The target was the delta subunit of a bacterial 2-oxoglutarate/2-oxoacid ferredoxin oxidoreductase, a ferredoxin-like 4Fe-4S binding protein.

Target sequence: MTRQVKRWKVPQGHVYVSDDICKGCGFCIEYCPRNVLAPAKRFNVKGYHPPEVVDADACVMCGFCELVCPDFAIWTEKQTSSGGDEPGEAAHHQNTEDPKTR

Starting antibody Fv, with heavy (HC) and light (LC) chains each numbered sequentially: VH: EVQLVQSGAEVKKPGASVKVSCKASGYTFTDYMMHWVRQAPGQGLEWIGGIIPELGAAKYRQKFQGRVTMTADTSTSTVYMELSSLRSEDTAVYYCARSPLPRRKGGGFFPLDVWGQGTLVTVSS VL: DVQVTQSPSSLSASVGDRVTITCRSSQSSYSDKYNNPLSWYLHKPGKAPQLLIYEVSKRASGVPDRFSGSGSGTDFTLTISSLQPEDFATYYCMQRFDIPPTFGQGTKVEIK

Modelled complex:
């Protein structure tokens, strides 16, 4: 069974969204210091617009989106070499690639 | 006038906890993030963490994760920082400082524009 | 984490001298679209830190014209064009290119 988690590559790691547990509160979007996120046009299974990355290059991996999400539907993972092998594929998702950014 | 007024100096033994308050006035409390910064003797400034008062959501520097808790009481416009399991190296002056909340439209992080007067916490046997 | 390194760690200068302090970050700013969140603070013992410069080059309210900031990418400079007796203090840059923000280690300016 494959989870439907979307993944975006950003300069220092990845941003992940689990669409179907998001309740559309918009906190991650409102409090992003770099305007990385916007509501997607799609609806999830609950009828909400989940967040999506619209400006990946602006992300600084601050973790505020994860902090403010009451549903735990969005999180970040820094890419680091300090723990051994390159972790660049923390999650592989069917139909998910690094999204195009403007 | 915008002011941040902190609670008074504390003397603690190793292993204890300390809770410092920062009362804000002269501005809309929920429009700003509140930060805590410390300076140990002979050292530079060190960011500890920050809190979004309206949400109660806090972010901490990794070295303090698990030992620090920040809370806000919007009815009294007060932020608190509690640091537990105190060690001698936690002796420092602790400051609160505000910054405008990051918002969708223009986003960077704004400077720490107003600071409290500081609270000396001394940890000694 | 983005690290910032100040240079020099300390200096001595006379009243009227031009003083230059540098701050170098481990990572460049991304933002042509966004304000650059590099700021400078003055700190005297027993006093709260005071904001001097924000967004690299903008003076905070009440800060004298002798203070100026410049820079881009990874390299930033605070300049005091004519040092005054009240300017002896420790100066810090702070980056907010990411969270958590980080301060440089400080530059102590002593008046001869």
């Amino acid at each position: 069974m494959t989870r439907q988690v979307k993944r975006w590559k950003v300069p220092q790691g990845h941003v992940y969204v689990s669409d179907d547990i998001c309740k559309g509160c918009g906190f991650c979007i409102e409090y992003c210091p770099r305007n990385v996120l916007a509501p997607a046009k799609r609806f999830n299974v609950k009828g909400y617009h989940p967040p999506e990355v619209v400006d990946a290059d602006a992300c600084v991996m601050c973790g505020f989106c994860e902090l403010v999400c009451p549903d735990f539907a969005i999180w970040t993972e820094k890419q680091t070499s300090s723990g051994g092998d390159e972790p660049g594929e923390a999650a592989h998702h069917q139909n998910t690639e690094d999204p195009k950014t403007r | 006038e915008v002011q941040l007024v902190q609670s008074g100096a504390e003397v603690k033994k190793p292993g204890a906890s300390v809770k410092v308050s920062c009362k804000a006035s002269g501005y809309t409390f929920t429009d700003y993030m509140m930060h805590w910064v410390r300076q140990a003797p002979g050292q530079g400034l060190e960011w500890i963490g920050g809190i979004i008062p309206e949400l109660g959501a806090a972010k901490y520097r990794q070295k303090f994760q698990g030992r620090v808790t920040m809370t806000a009481d919007t009815s009294t416009s007060t932020v608190y920082m509690e640091l537990s399991s105190l060690r001698s190296e936690d002796t420092a002056v602790y400051y609160c400082a505000r910054s405008p909340l990051p918002r969708r439209k223009g986003g960077g992080f704004f400077p720490l524009d107003v600071w409290g007067q500081g609270t000396l916490v001394t940890v000694s046997s | 984490d983005v690290q910032v390194t100040q240079s020099p760690s300390s200096l001595s200068a006379s009243v009227g001298d031009r003083v230059t302090i540098t701050c170098r970050s481990s990572q460049s700013s991304y933002s042509d679209k966004y304000n650059n969140p590099l700021s400078w603070y003055l700190h005297k013992p027993g006093k709260a830190p005071q904001l001097l410069i924000y967004e690299v080059s903008k003076r905070a309210s009440g800060v004298p014209d002798r203070f100026s900031g410049s820079g881009s990418g990874t390299d930033f400079t605070l300049t005091i064009s004519s040092l005054q007796p009240e300017d002896f203090a420790t100066y810090y840059c702070m980056q907010r290119f990411d969270i958590p923000p980080t301060f440089g280690q400080g530059t102590k300016v002593e008046i001869k």

All structures and binding effects described here were computed, and none was measured.

The first step, HC G107→E, made predicted affinity fall sharply. This CDR-H3 glycine had only grazed target P33 and N35, and the variant could not be placed reliably on the target. A charged side chain may have had no room there, or the loop may have needed a backbone shape that glycine adopts easily. The starting Fv remained the working design.

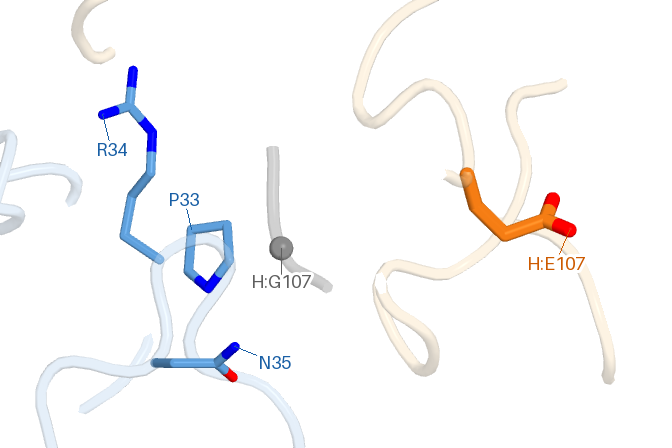
HC G107→E laid onto the earlier pose near target P33, R34 and N35, with the old side chain gray, the new one orange and target residues blue. Each close-up shows one of several predicted models, with close polar atoms joined by dashes; the text counts only contacts that most of the models share.

LC R96→G left predicted affinity essentially unchanged. Neither residue made a lasting target contact from this CDR-L3 position, so the side chain appeared dispensable. HC R104 gained packing against target E30 with no net benefit, and the substitution was not kept.

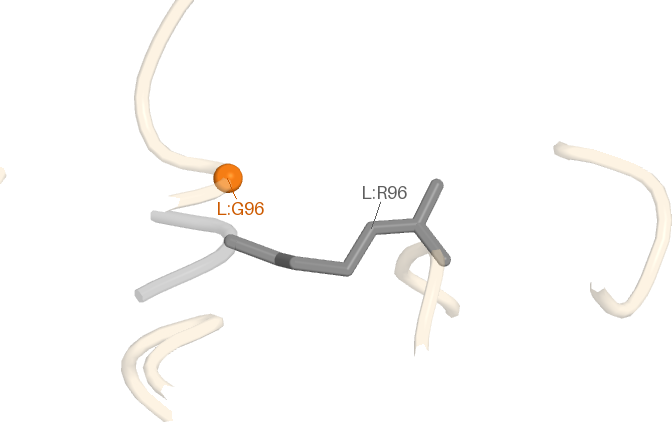
LC R96→G, with no target residue near enough to be drawn.

LC Y34→F was inferior by the score and was dropped. The CDR-L1 tyrosine had hydrogen-bonded to the backbone of target R34 and rested against target R34 and A58. Phenylalanine, the same ring without the hydroxyl, gave no dependable model of the complex, suggesting that the polar tip helped to position this loop.

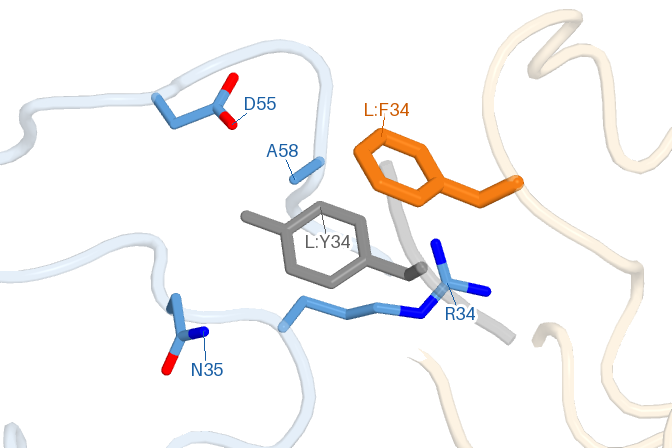
LC Y34→F laid onto the earlier pose, with target R34, N35, D55 and A58.

With HC K59→V, predicted affinity fell. The CDR-H2 lysine had lain against target F64 and donated a hydrogen bond to the backbone of target C62. Valine has neither that reach nor a side-chain donor, a likely reason for the loss, although the variant's binding mode was uncertain. Lysine stayed.

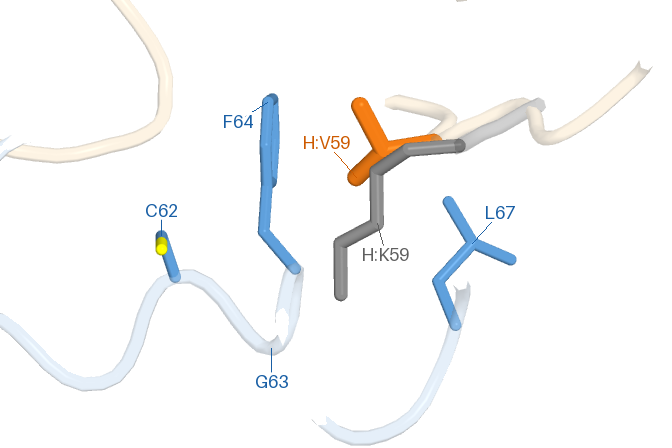
HC K59→V beside target C62, G63, F64 and L67.

HC R104→D proved far inferior by the score. The CDR-H3 arginine had made only glancing contact with target E30 and N35, and no convincing complex emerged with aspartate. Reversing the charge near target E30 probably introduced repulsion, and arginine was retained.

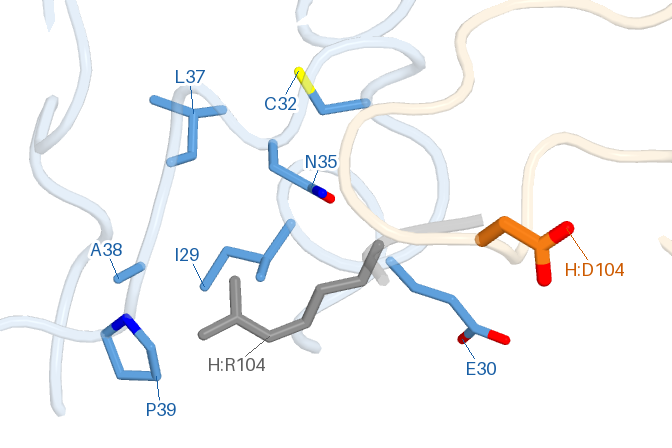
HC R104→D laid onto the earlier pose, with target residues including I29, E30, C32 and N35.

The next step, HC I52→W, lowered predicted affinity and was discarded. Isoleucine in CDR-H2 had sat against target Y31. The tryptophan variant had no well-defined placement, perhaps because its much larger ring crowded this hydrophobic contact.

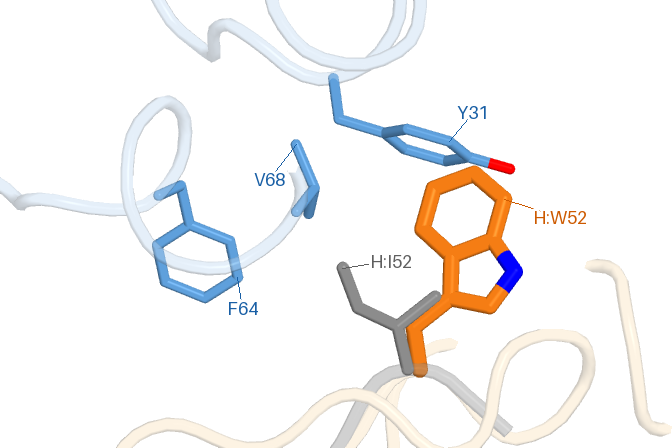
HC I52→W laid onto the earlier pose near target Y31, F64 and V68.

For LC I99→L, predicted affinity fell, and the working design did not change. The CDR-L3 isoleucine had packed against target C62 and F64, whereas leucine left the binding mode unresolved. The two have the same size and similar hydrophobicity, so the position of the branch may have mattered.

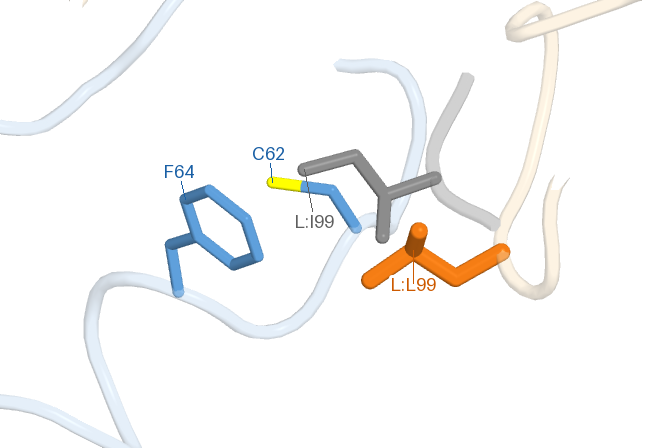
LC I99→L beside target C62 and F64.

With HC K105→G, predicted affinity rose. The CDR-H3 lysine had no persistent partner on the target, but the glycine backbone hydrogen-bonded to target N35. Nearby, HC R104 settled against target E30, and the backbone hydrogen bond with target P33 passed from HC G108 to HC G107. Glycine's conformational freedom plausibly let the loop fit the surface more closely. This variant became the working design.

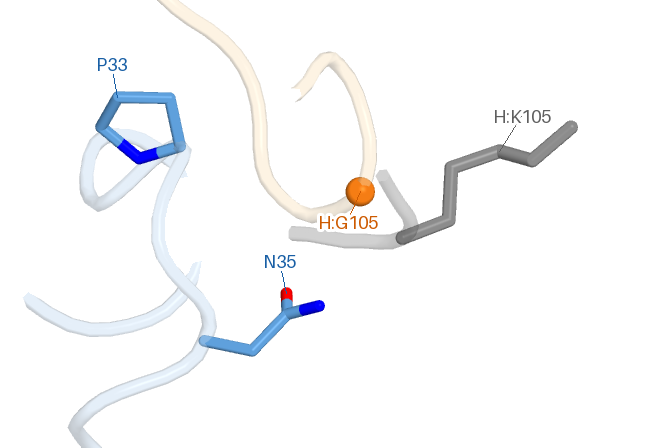
HC K105→G with target P33 and N35.

LC I99→V came out about level with the new working design and was not carried forward. Isoleucine now contacted target F64 and L67, while valine contacted target C62 and F64, and HC F109 lost its packing against target V60. Valine, unlike leucine, shares isoleucine's beta branch, which may explain the tolerance, though leucine had been tried in a different background.

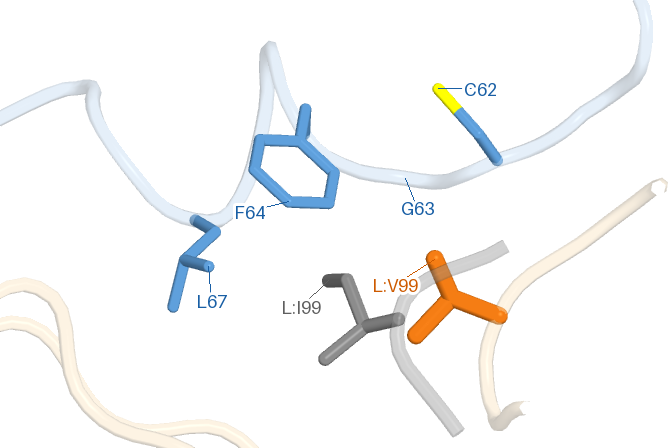
LC I99→V among target C62, G63, F64 and L67.

LC D98→N was inferior by the score. Both residues lay against target C62 from CDR-L3, and HC F109 added a contact with target R34, so the contacts did not explain the decline. Removing the negative charge may have weakened an attraction to nearby target K78. Aspartate stayed.

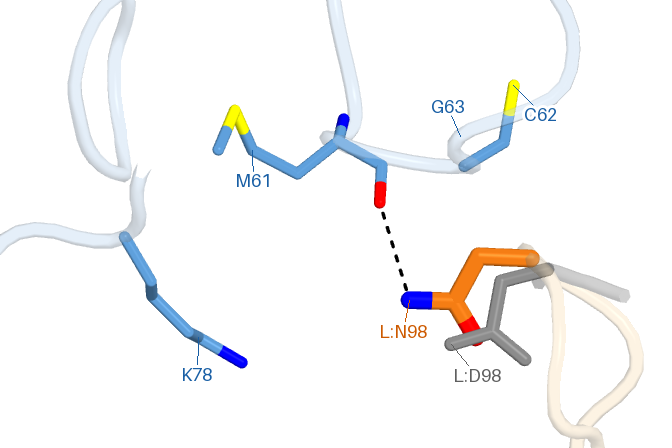
LC D98→N with target M61, C62, G63 and K78.

HC F109→L was superior by the score. The CDR-H3 phenylalanine had spread across target P33, V60, C62 and F64, of which leucine kept C62 and F64. Meanwhile HC L101 reached target F64 and HC G106 formed a backbone hydrogen bond with target P33, although LC Y34 lost its bond to the backbone of target R34. A smaller hydrophobic residue seemingly allowed the rest of CDR-H3 to seat better. The working design now carried HC K105→G + HC F109→L.

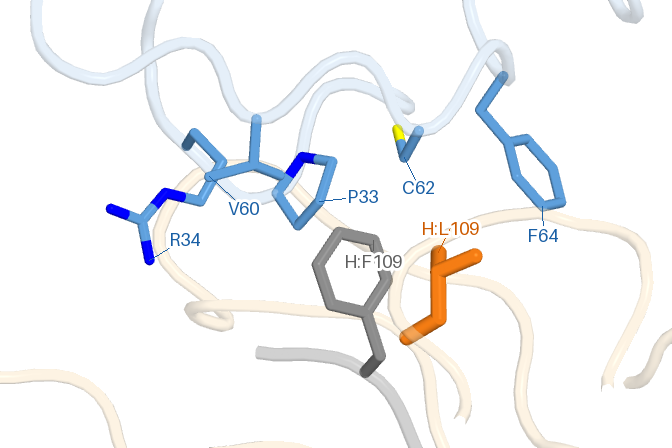
HC F109→L with target P33, R34, V60, C62 and F64.

After LC K33→R, predicted affinity fell steeply. The CDR-L1 lysine had no stable target contact in the working design. Arginine formed a salt bridge with target D55, and LC Q27 gained a hydrogen bond and packing with target Q12. However, HC L101 left target F64, HC G106 lost its bond with target P33, and LC Y30 left target V60. The new peripheral contacts may have drawn the Fv away from more valuable central ones. The substitution was rejected.

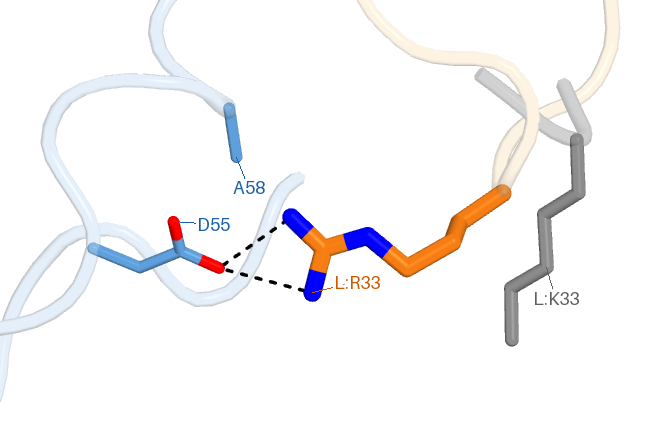
LC K33→R near target D55 and A58.

HC P102→S was far inferior by the score and was set aside. Proline had nestled against target P33 and F64, while serine yielded no trustworthy arrangement of the complex. A small polar residue probably cost both that nonpolar packing and the restraint proline placed on CDR-H3.

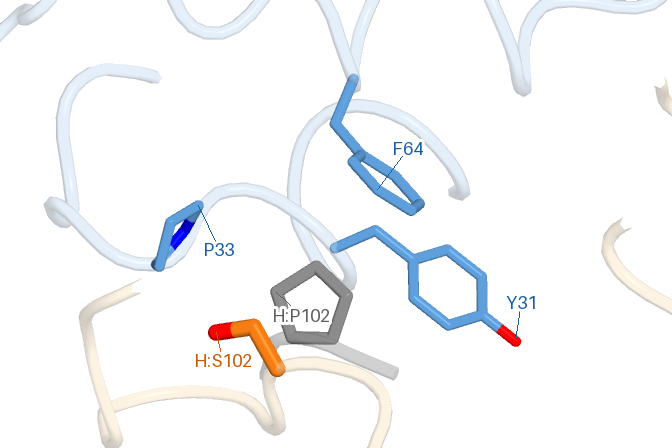
HC P102→S laid onto the earlier pose, with target Y31, P33 and F64.

LC Y34→F, tried this time on the current working design, again lowered predicted affinity. Tyrosine no longer held a consistent target contact, whereas phenylalanine packed against target R34 and V60, and HC L101 lost target F64. The earlier hydrogen bond therefore could not explain both results. In each background the hydroxyl may instead have influenced where the ring and its loop sat. Tyrosine was kept.

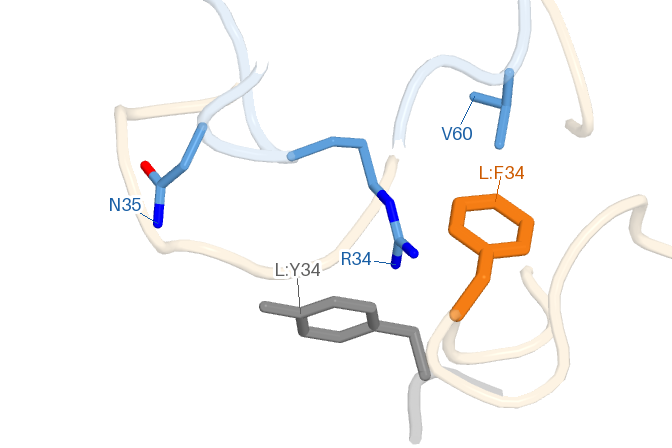
LC Y34→F beside target R34, N35 and V60.

LC F97→I brought a large fall in predicted affinity and was not adopted. The CDR-L3 phenylalanine had merely brushed target V60 and C62, isoleucine brushed only V60, and LC I99 lost contact with target L67. These small changes hardly accounted for the size of the effect. The ring may have supported the neighboring loops.

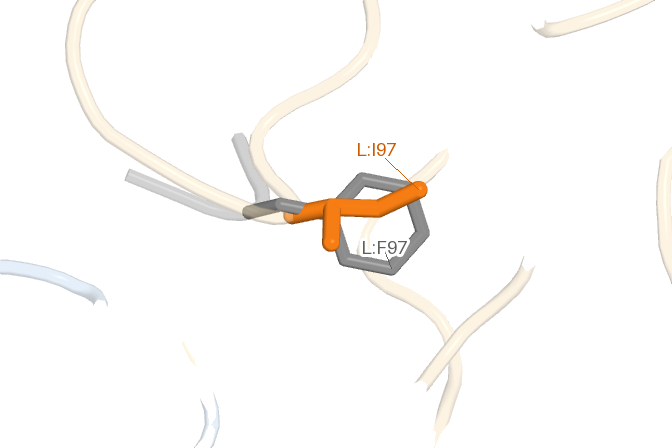
LC F97→I, with no target residue within drawing distance.

LC R96→P left the design far inferior by the score. Arginine had lightly touched target F64, and proline made no lasting contact. HC L109 gained packing with target P33, HC F110 met target F64, and LC K33 formed a salt bridge with target D55. Against that, HC L101 lost target F64, and HC G106 and G107 lost their backbone bonds with target P33. Since glycine had been tolerated here in the starting Fv, proline's backbone constraint was a likelier cause than the missing arginine. The working design was unchanged.

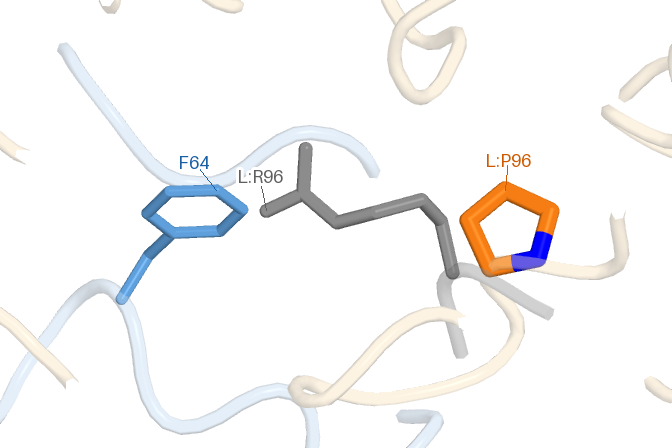
LC R96→P near target F64.

With HC A57→W, predicted affinity fell by a wide margin. The CDR-H2 alanine had rested on target L67. Tryptophan hydrogen-bonded to that residue's backbone and covered target L67, V68, C69 and P70, but LC D98 lost its packing against target C62. Despite its broader footprint, the bulky ring may have tilted the Fv out of its preferred seat. Alanine stayed.

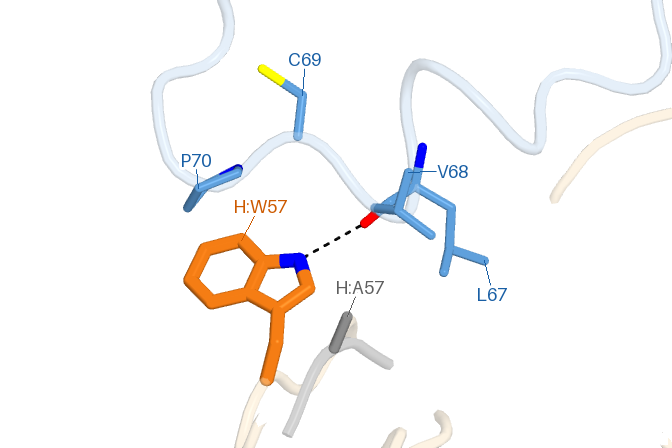
HC A57→W with target L67, V68, C69 and P70.

The best design overall was HC K105→G + HC F109→L. It was far superior to the starting Fv by the score, and its interface was predicted with moderate confidence.

Final sequence: VH: EVQLVQSGAEVKKPGASVKVSCKASGYTFTDYMMHWVRQAPGQGLEWIGGIIPELGAAKYRQKFQGRVTMTADTSTSTVYMELSSLRSEDTAVYYCARSPLPRRGGGGLFPLDVWGQGTLVTVSS VL: DVQVTQSPSSLSASVGDRVTITCRSSQSSYSDKYNNPLSWYLHKPGKAPQLLIYEVSKRASGVPDRFSGSGSGTDFTLTISSLQPEDFATYYCMQRFDIPPTFGQGTKVEIK

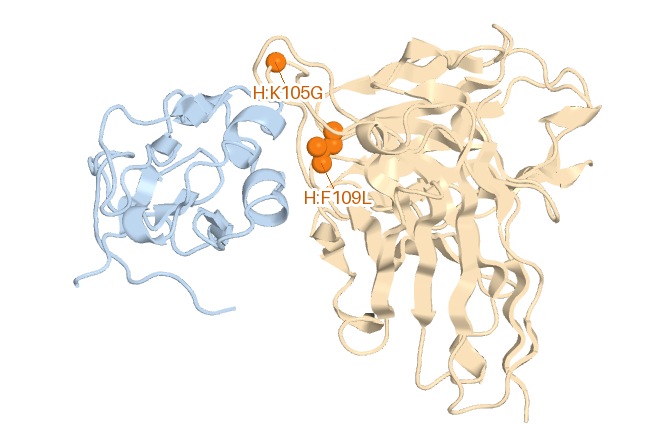
The whole final complex, with the target pale blue, the binder pale orange and the substitutions HC K105→G + HC F109→L as orange spheres.

The predictions favored a binder that covered the target's hydrophobic patch with small to medium nonpolar side chains. HC M33, I52, L101, P102 and L109 and LC I99 surrounded target F64, while HC L55 met target F27 and V68 and HC A57 met target L67. Leucine was preferred to phenylalanine at HC 109, proline to serine at HC 102, and a beta-branched residue appeared to suit LC 99.

Along target P33, R34 and N35, they favored backbone hydrogen bonds from glycines at HC 105 to 107, with HC R104 beside target E30. Acidic side chains complemented the target's basic ones, with LC D32 and D98 forming salt bridges to target R34 and K78, respectively. Lysine at HC 59, tyrosine at LC 34 and phenylalanine at LC 97 also outperformed their replacements.

The predictions argued against tryptophan at HC 52 or 57, acidic residues at HC 104 or 107, proline at LC 96 and arginine at LC 33. Added contacts did not raise predicted affinity when they came at the expense of CDR-H3's hold on target P33 and F64.